# Substitutions in an antibody Fv against a Halanaerobiaceae ferredoxin

An isoleucine in a cysteine-rich loop was the most distinctive residue of this site on a ferredoxin from Halanaerobiaceae, a hydrophobic side chain with acidic loops nearby. The binder was an antibody Fv. All structures here were computer models, and all effects on binding were predicted from them rather than measured.

Target sequence: MANPEDKFPENVRGPFFVDEGCISCGLCMEKAPYNFTFTVGDKHAIVNKQPETEEEQEQCMEALKSCPVDAIGFQ

Starting Fv: VH: EVQLQESGPSLVKPSQTLSLTCSVTGDSITSDQWSWIRKFPGNKLEYMGYIKLRGSARYHPSLKSRISITRDTSKNQYYLQLNSVTTEDTATYYCARNGLDYWGQGTSVTVSS VL: DIVLTQSPATLSVTPGDSVSLSCRASQSIHFVLHWYQQKSHESPRLLIKYASTLESGIPSRFSGSGSGTDFTLSINSVETEDFGMYFCQQAFSLPLTFGGGTKLEIK

Computed backbone of the complex, before any changes:
Amino acid sequence: MANPEDKFPENVRGPFFVDEGCISCGLCMEKAPYNFTFTVGDKHAIVNKQPETEEEQEQCMEALKSCPVDAIGFQ
Amino acid sequence: EVQLQESGPSLVKPSQTLSLTCSVTGDSITSDQWSWIRKFPGNKLEYMGYIKLRGSARYHPSLKSRISITRDTSKNQYYLQLNSVTTEDTATYYCARNGLDYWGQGTSVTVSS
Amino acid sequence: DIVLTQSPATLSVTPGDSVSLSCRASQSIHFVLHWYQQKSHESPRLLIKYASTLESGIPSRFSGSGSGTDFTLSINSVETEDFGMYFCQQAFSLPLTFGGGTKLEIK
Repeated sequence: MANPEDKFPENVRGPFFVDEGCISCGLCMEKAPYNFTFTVGDKHAIVNKQPETEEEQEQCMEALKSCPVDAIGFQ
Repeated sequence: EVQLQESGPSLVKPSQTLSLTCSVTGDSITSDQWSWIRKFPGNKLEYMGYIKLRGSARYHPSLKSRISITRDTSKNQYYLQLNSVTTEDTATYYCARNGLDYWGQGTSVTVSS
Repeated sequence: DIVLTQSPATLSVTPGDSVSLSCRASQSIHFVLHWYQQKSHESPRLLIKYASTLESGIPSRFSGSGSGTDFTLSINSVETEDFGMYFCQQAFSLPLTFGGGTKLEIK
């Protein structure tokens, strides 16, 4: 379970976030391409847009469930 | 340009604690996450763990009971501490920026009585 | 743990030859496979990220391909500075793991 106390500062405000457990695998960007991106240099993923549609919400939830290191959270 | 340099003892006795320092220049250690990797005789590489942006660390499960990774932001250094070493800990130790794009030169450590 | 198996263990070639190095993962790692070069008495050098993305400053004779479990590093027209060890590494899952390496040596 991702820890909101460890979320990266580059996440945009909102319920989805990436925490410091991220290992830059990039799977979240495949699952929810409109909502997740890498920071400069591919150092880690962040949420760059909170979901605005039901489809984006489902994609973000799938990214959360699929993260192999459980670095994506919802609060 | 980011540069990393390992320092510490080259010989440690069994059951003692191995302590290494990585000195970083060209980047702030609070702007990135930083790793320790070791290479055993026979060319086997092992990712040991990393220190997160906020200063806590994540470790390889097999080392979790005896490893500690810490930092001193005022010195721009981070550290490896490995307790209760055995001859199986003999390796070249590397510090690296997370993502493994910049590595130190490596420091050879032998564990022997 | 995800095991990466590299083959061959040793590859002997003449400068100018083109070669391919194999890395096979014990389970799917999607595209999250990186390649490193390590020459004698040097630290590893990142060559390829995410199976196929060439790292800045790496000569274009290096390329990578594959996804899932099977990955290949290719070197077109090997140069004398290319001899050394090559390692694959997965960053899909913890613990991060490396392959056992392929030694590229002069024939």

Heavy-chain residues carry the prefix H:, light-chain residues L:, and target residues none. Numbering is sequential along each chain and follows no antibody scheme.

In the starting model, the heavy chain met F8, K43 and the acidic residues D6 and E20. The light chain lay along the stretch from I23 to L27 and reached F38, D42, P68 and V69. Each candidate was built on the current lead and compared with it.

## D to N at H:32, Q to I at H:33 and R to H at H:54

The first candidate combined D to N at H:32 and Q to I at H:33, both in CDR-H1, with R to H at H:54 in CDR-H2. It was predicted to bind far more weakly than the starting design.

H:D32 had formed a salt bridge with K43, and H:Q33 had rested against F8. H:R54 had paired with E20 and hydrogen-bonded to the backbone of D6 and K7. The candidate could not be placed reliably on the target. Removing charges on both sides of the heavy-chain footprint may have been costly, but no single substitution could be blamed.

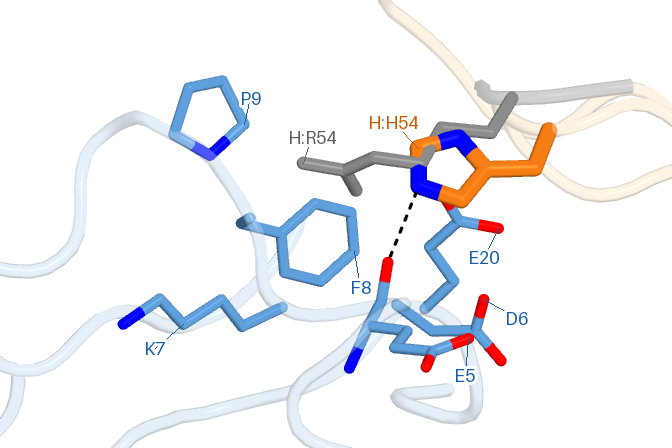
R to H at H:54 near D6, K7, F8 and E20, with the old side chain gray, the new one orange and target residues blue. These views use one predicted model apiece and draw its polar contacts as dashes; the text follows the consensus of the predictions, so the two can differ.

## F to W at L:92, S to A at L:93 and L to M at L:94

Against the current lead, a CDR-L3 variant with F to W at L:92, S to A at L:93 and L to M at L:94 lost on predicted affinity.

L:W92 lay against L27 and P68, as the phenylalanine had, and position L:93 only grazed I23 with either side chain. L:M94 kept the leucine's contact with I23 but not with V69. The larger ring thus found no new partner on this hydrophobic patch, although which substitution caused the loss remained unclear.

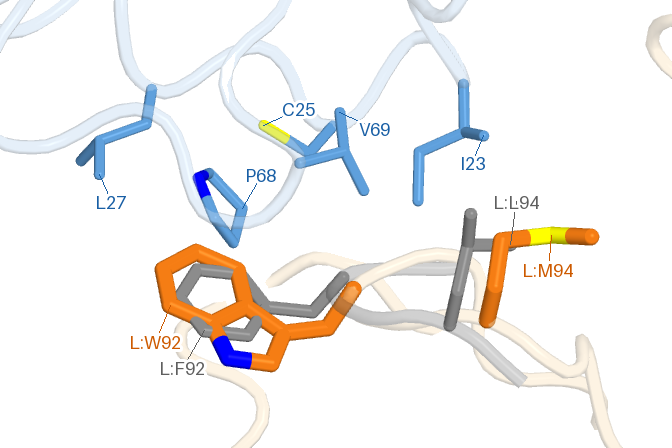
F to W at L:92 and L to M at L:94, with I23, L27, P68 and V69.

## L to E at L:96

L to E at position L:96 in CDR-L3 produced predicted binding equivalent to that of the current lead.

Both side chains only brushed I23, which probably explained why a charge was tolerated. Elsewhere, H:Q33 gained hydrogen bonds to E20 while H:R54 gave up some contact with D6 and E20. The substitution was not kept.

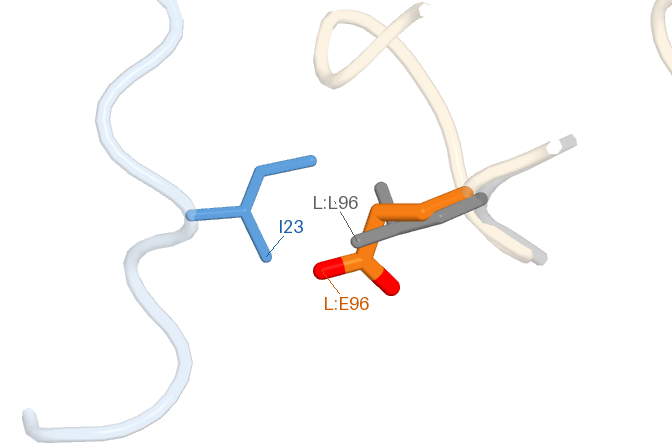
L to E at L:96, with I23.

## R to L at H:54, R to N at H:58 and S to H at L:93

The next candidate carried R to L at H:54, R to N at H:58 and S to H at L:93. It was expected to bind about as strongly as the current lead.

H:L54 lost the arginine's salt bridge and its bonds to D6 and K7, but still touched E20 and bonded to it through the main chain. H:N58 dropped the bond to the G21 backbone, and L:H93 skimmed I23 and P68. New contacts from L:Y50 to S24 and L:F92 to C25 may have compensated. Arginine at H:54 was apparently dispensable in this combination, but the lead stayed unchanged.

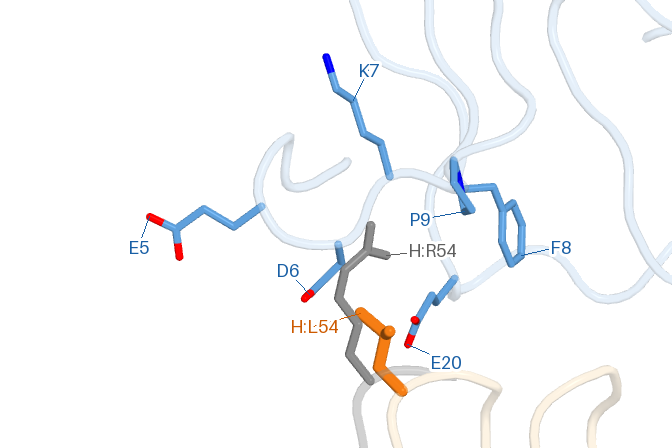
R to L at H:54, with D6, K7, F8 and E20.

## L to F at L:94

Against the current lead, L to F at position L:94 tied on predicted affinity and was set aside.

The leucine had sat against I23 and V69, whereas the ring only glanced off them, and L:F92 lost L27. Meanwhile L:L96 closed on I23 and H:L53 on P9. Hydrophobic contact seemed to have been redistributed with no net benefit.

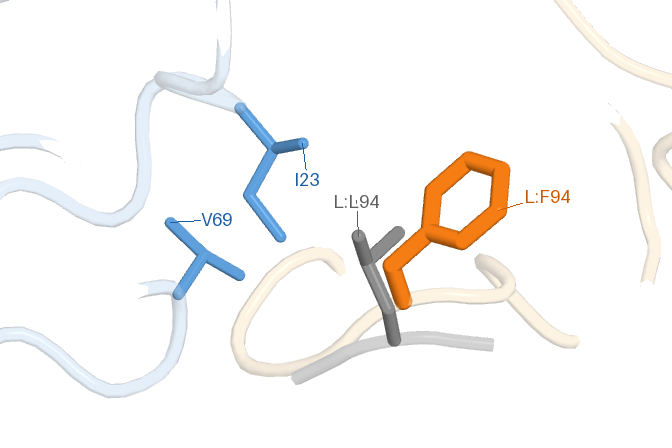
L to F at L:94, with I23 and V69.

## K to N at L:49

K to N at framework position L:49 produced looser predicted binding than the current lead.

The lysine had formed a salt bridge with D42, which a short, neutral amide cannot make. However, the variant gave no dependable model of the complex, so the loss could not be traced to that bridge.

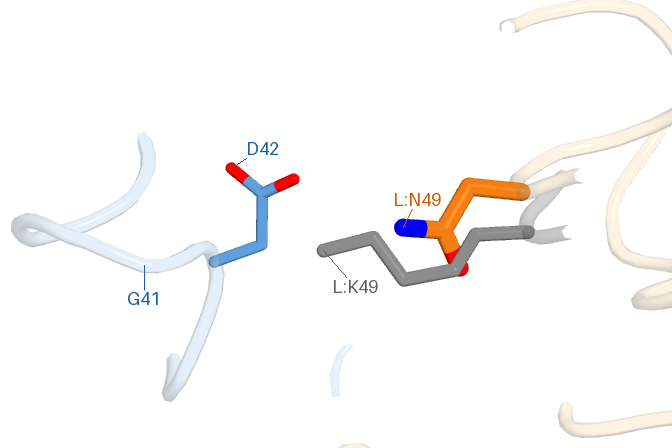
K to N at L:49, with G41 and D42.

## G to P at H:99

With G to P at position H:99 in CDR-H3, the Fv was predicted to bind more strongly, and it became the current lead.

The glycine had made no lasting contact. The proline ring settled against D42 and K43, and H:L53 picked up P9. Proline probably helped by filling space beside this target loop, and perhaps by stiffening the short CDR-H3.

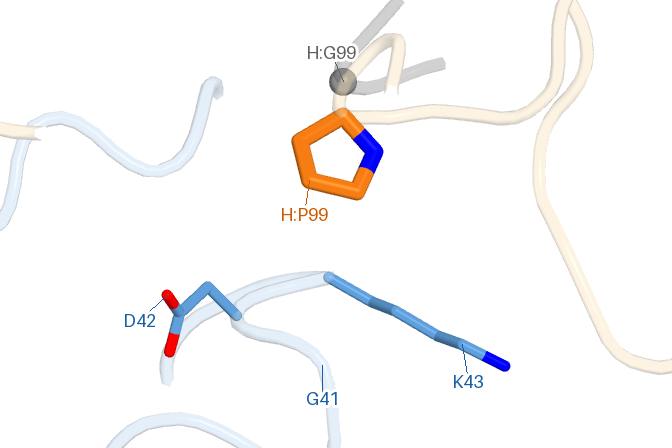
G to P at H:99, with G41, D42 and K43.

## V to Y at L:32

Against the current lead, V to Y at position L:32 in CDR-L1 lost on predicted affinity.

The valine had touched only C25. Tyrosine extended to G26 and L27 and hydrogen-bonded to E30 and the L27 backbone. Its neighbors paid for this: L:H30 lost L27 and L:F31 lost G26, while H:P99 left D42. The bulky ring may have displaced contacts worth more than those gained here and elsewhere.

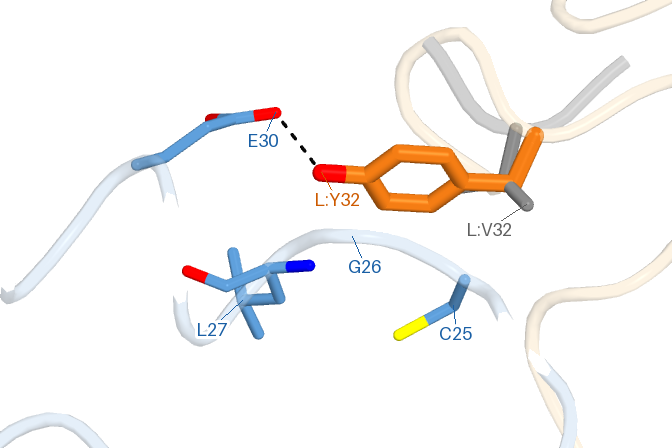
V to Y at L:32, with C25, G26, L27 and E30.

## S to A at L:93

S to A at position L:93, this time alone, produced equivalent predicted binding and was not retained.

Either side chain lay at the fringe of I23, so the hydroxyl seemed to matter little. H:L53 lost contact with P9 and E20, and H:P99 with D42, at no evident cost. The earlier CDR-L3 setback therefore more likely arose at L:92 or L:94.

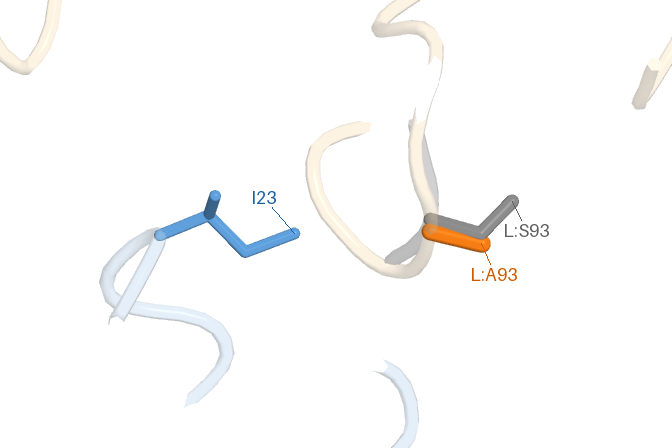
S to A at L:93, with I23.

## K to A at L:49

The candidate with K to A at position L:49 was expected to bind about as strongly as the current lead, which stayed in place.

Alanine gave up the D42 salt bridge and made no regular contact of its own. H:K52 paired with D6 and H:Q33 bonded to E20, possibly offsetting this. The bridge was evidently not essential in this background, so its removal alone was a poor explanation for the asparagine result.

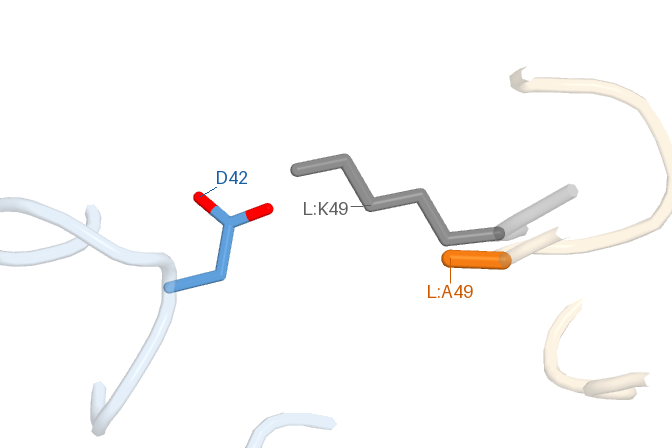
K to A at L:49, with D42.

## Y to M at L:50

Against the current lead, Y to M at position L:50 in CDR-L2 tied on predicted affinity.

The tyrosine had hydrogen-bonded to the S24 backbone and leaned on F38 and D42, while methionine merely brushed S24, C25 and G26. The contacts at this position did not explain the tie, though H:Q33 and H:K52 again engaged E20 and D6. The tyrosine stayed.

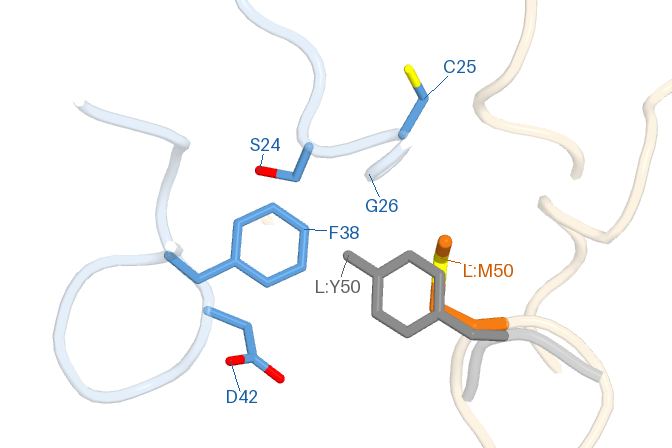
Y to M at L:50, with S24, C25, G26, F38 and D42.

## A to N at L:91

A to N at position L:91 in CDR-L3 produced tighter predicted binding and was carried forward.

Alanine had scarcely reached I23 and C25. Asparagine hydrogen-bonded to the I23 backbone, and the only contact lost was that of H:L53 with P9. Loops often leave main-chain groups without partners, and a short amide seemed well suited to reaching one here.

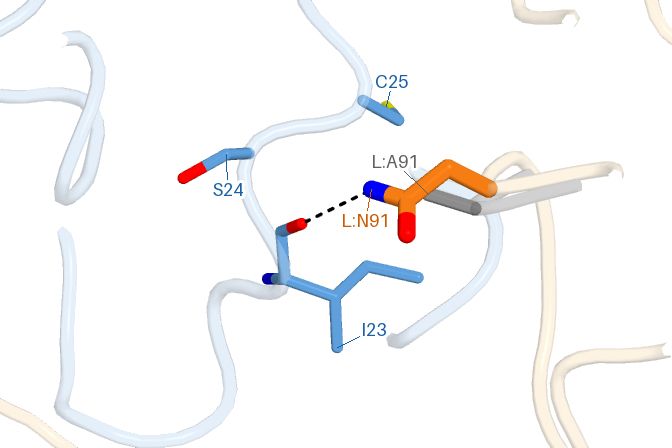
A to N at L:91, with I23, S24 and C25.

## L to E at L:96 alongside H:P99 and L:N91

L to E at position L:96 was evaluated on the updated lead. This candidate was predicted to bind more weakly and was dropped.

As before, both side chains only grazed I23, and the one change elsewhere was a new contact between L:Y50 and D42. The contacts did not account for the loss, but the contrast with the earlier tie suggested that glutamate's effect depended on its surroundings.

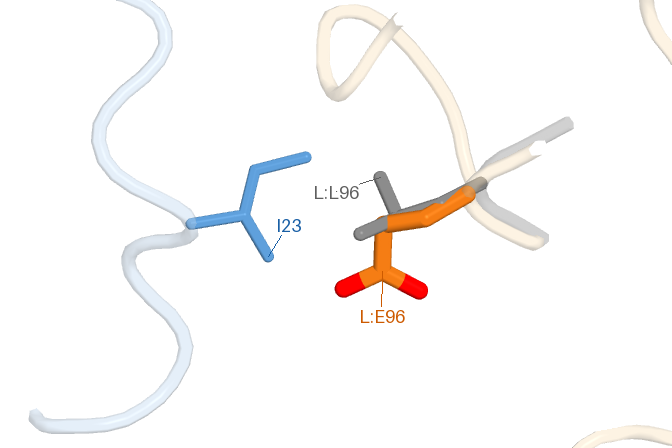
L to E at L:96, with I23.

## N to D at L:91

Against the current lead, N to D at position L:91 lost heavily on predicted affinity.

The asparagine had bonded to the I23 backbone, whereas the aspartate variant yielded no trustworthy complex. Aspartate is nearly the same shape, but it is charged and its side chain cannot donate a hydrogen bond. The position probably needed to stay neutral and benefited from a donor.

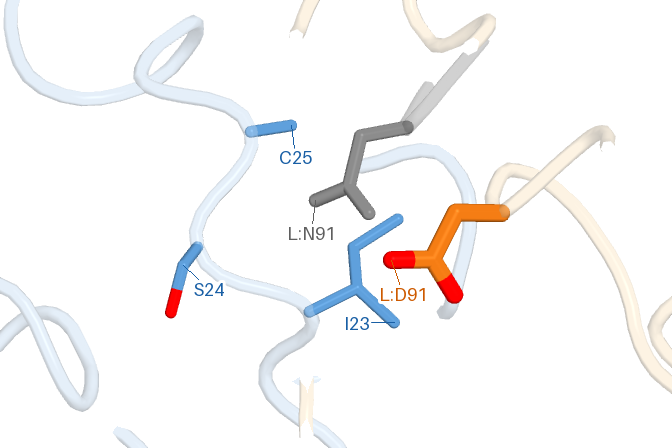
N to D at L:91, with I23, S24 and C25.

## Y to H at H:50

Y to H at position H:50 in CDR-H2 produced tighter predicted binding, giving a new lead.

The tyrosine had originally bonded to the E20 backbone, but by now only skirted E20 through I23. Histidine made no persistent contact, and H:R58 lost its bond to G21. A smaller ring may have relieved crowding, but the contacts offered no direct explanation.

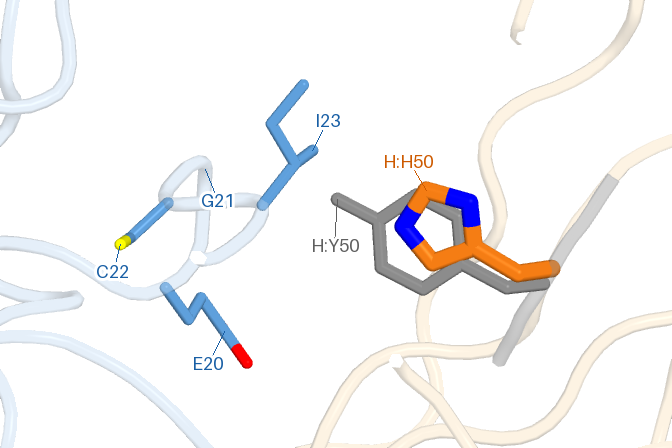
Y to H at H:50, with E20, G21, C22 and I23.

## Q to R at H:33, R to Y at H:58 and L to E at L:96

This candidate combined Q to R at H:33, R to Y at H:58 and L to E at L:96. It was predicted to bind more strongly than the current lead, and all three substitutions were kept.

H:Q33 had been bonding to the E20 backbone. The longer arginine lay along I23 and hydrogen-bonded to S24 and the backbones of C22 and K43, linking two target loops. H:Y58 lacked even the arginine's faint contact with G21, and L:E96 stayed at the edge of I23. K43 switched its salt bridge from H:D32 to H:D27, H:S56 bonded to E20, and L:N91 added the S24 backbone.

H:R33 showed the most visible change, but it was never tested alone, so the gain belonged to the combination.

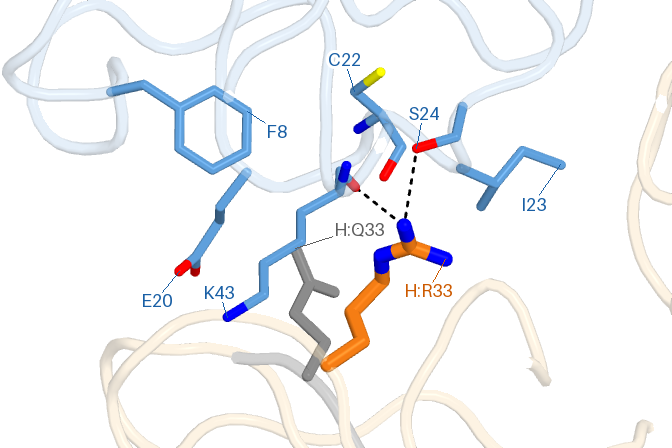
Q to R at H:33, with F8, E20, C22, I23, S24 and K43.

## The final design

That candidate was the best of the run, with a confidently modelled interface and far stronger predicted binding than the start. It carried H:R33, H:H50, H:Y58, H:P99, L:N91 and L:E96.

Final Fv: VH: EVQLQESGPSLVKPSQTLSLTCSVTGDSITSDRWSWIRKFPGNKLEYMGHIKLRGSAYYHPSLKSRISITRDTSKNQYYLQLNSVTTEDTATYYCARNPLDYWGQGTSVTVSS VL: DIVLTQSPATLSVTPGDSVSLSCRASQSIHFVLHWYQQKSHESPRLLIKYASTLESGIPSRFSGSGSGTDFTLSINSVETEDFGMYFCQQNFSLPETFGGGTKLEIK

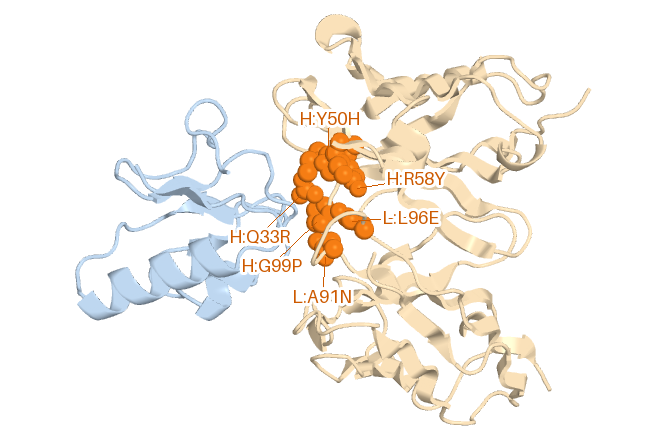
The final complex, with the target pale blue, the binder pale orange and side chains differing from the start as orange spheres.

## What the target wanted from a binder

The predictions favored hydrogen-bond donors directed at the loop from C22 to S24: a neutral amide at L:91 and, within the final combination, arginine at H:33. They also favored proline at H:99 beside D42 and K43, and histidine over tyrosine at H:50.

Around that center, the best model kept L:F92 against L27 and P68, L:L94 against I23 and V69, and the small L:V32 against C25. H:R54 faced D6 and E20, while acidic CDR-H1 residues met K43. Positions L:50 and L:93 tolerated the single substitutions tried, and L:49 accepted alanine.

The predictions argued against aspartate at L:91, tyrosine at L:32, asparagine at L:49, the joint change of L:92 to L:94, and removing the H:32 and H:54 charges together with a change at H:33. Glutamate at L:96 showed no benefit on its own. Added contacts were an unreliable guide, especially when they displaced those of neighboring residues.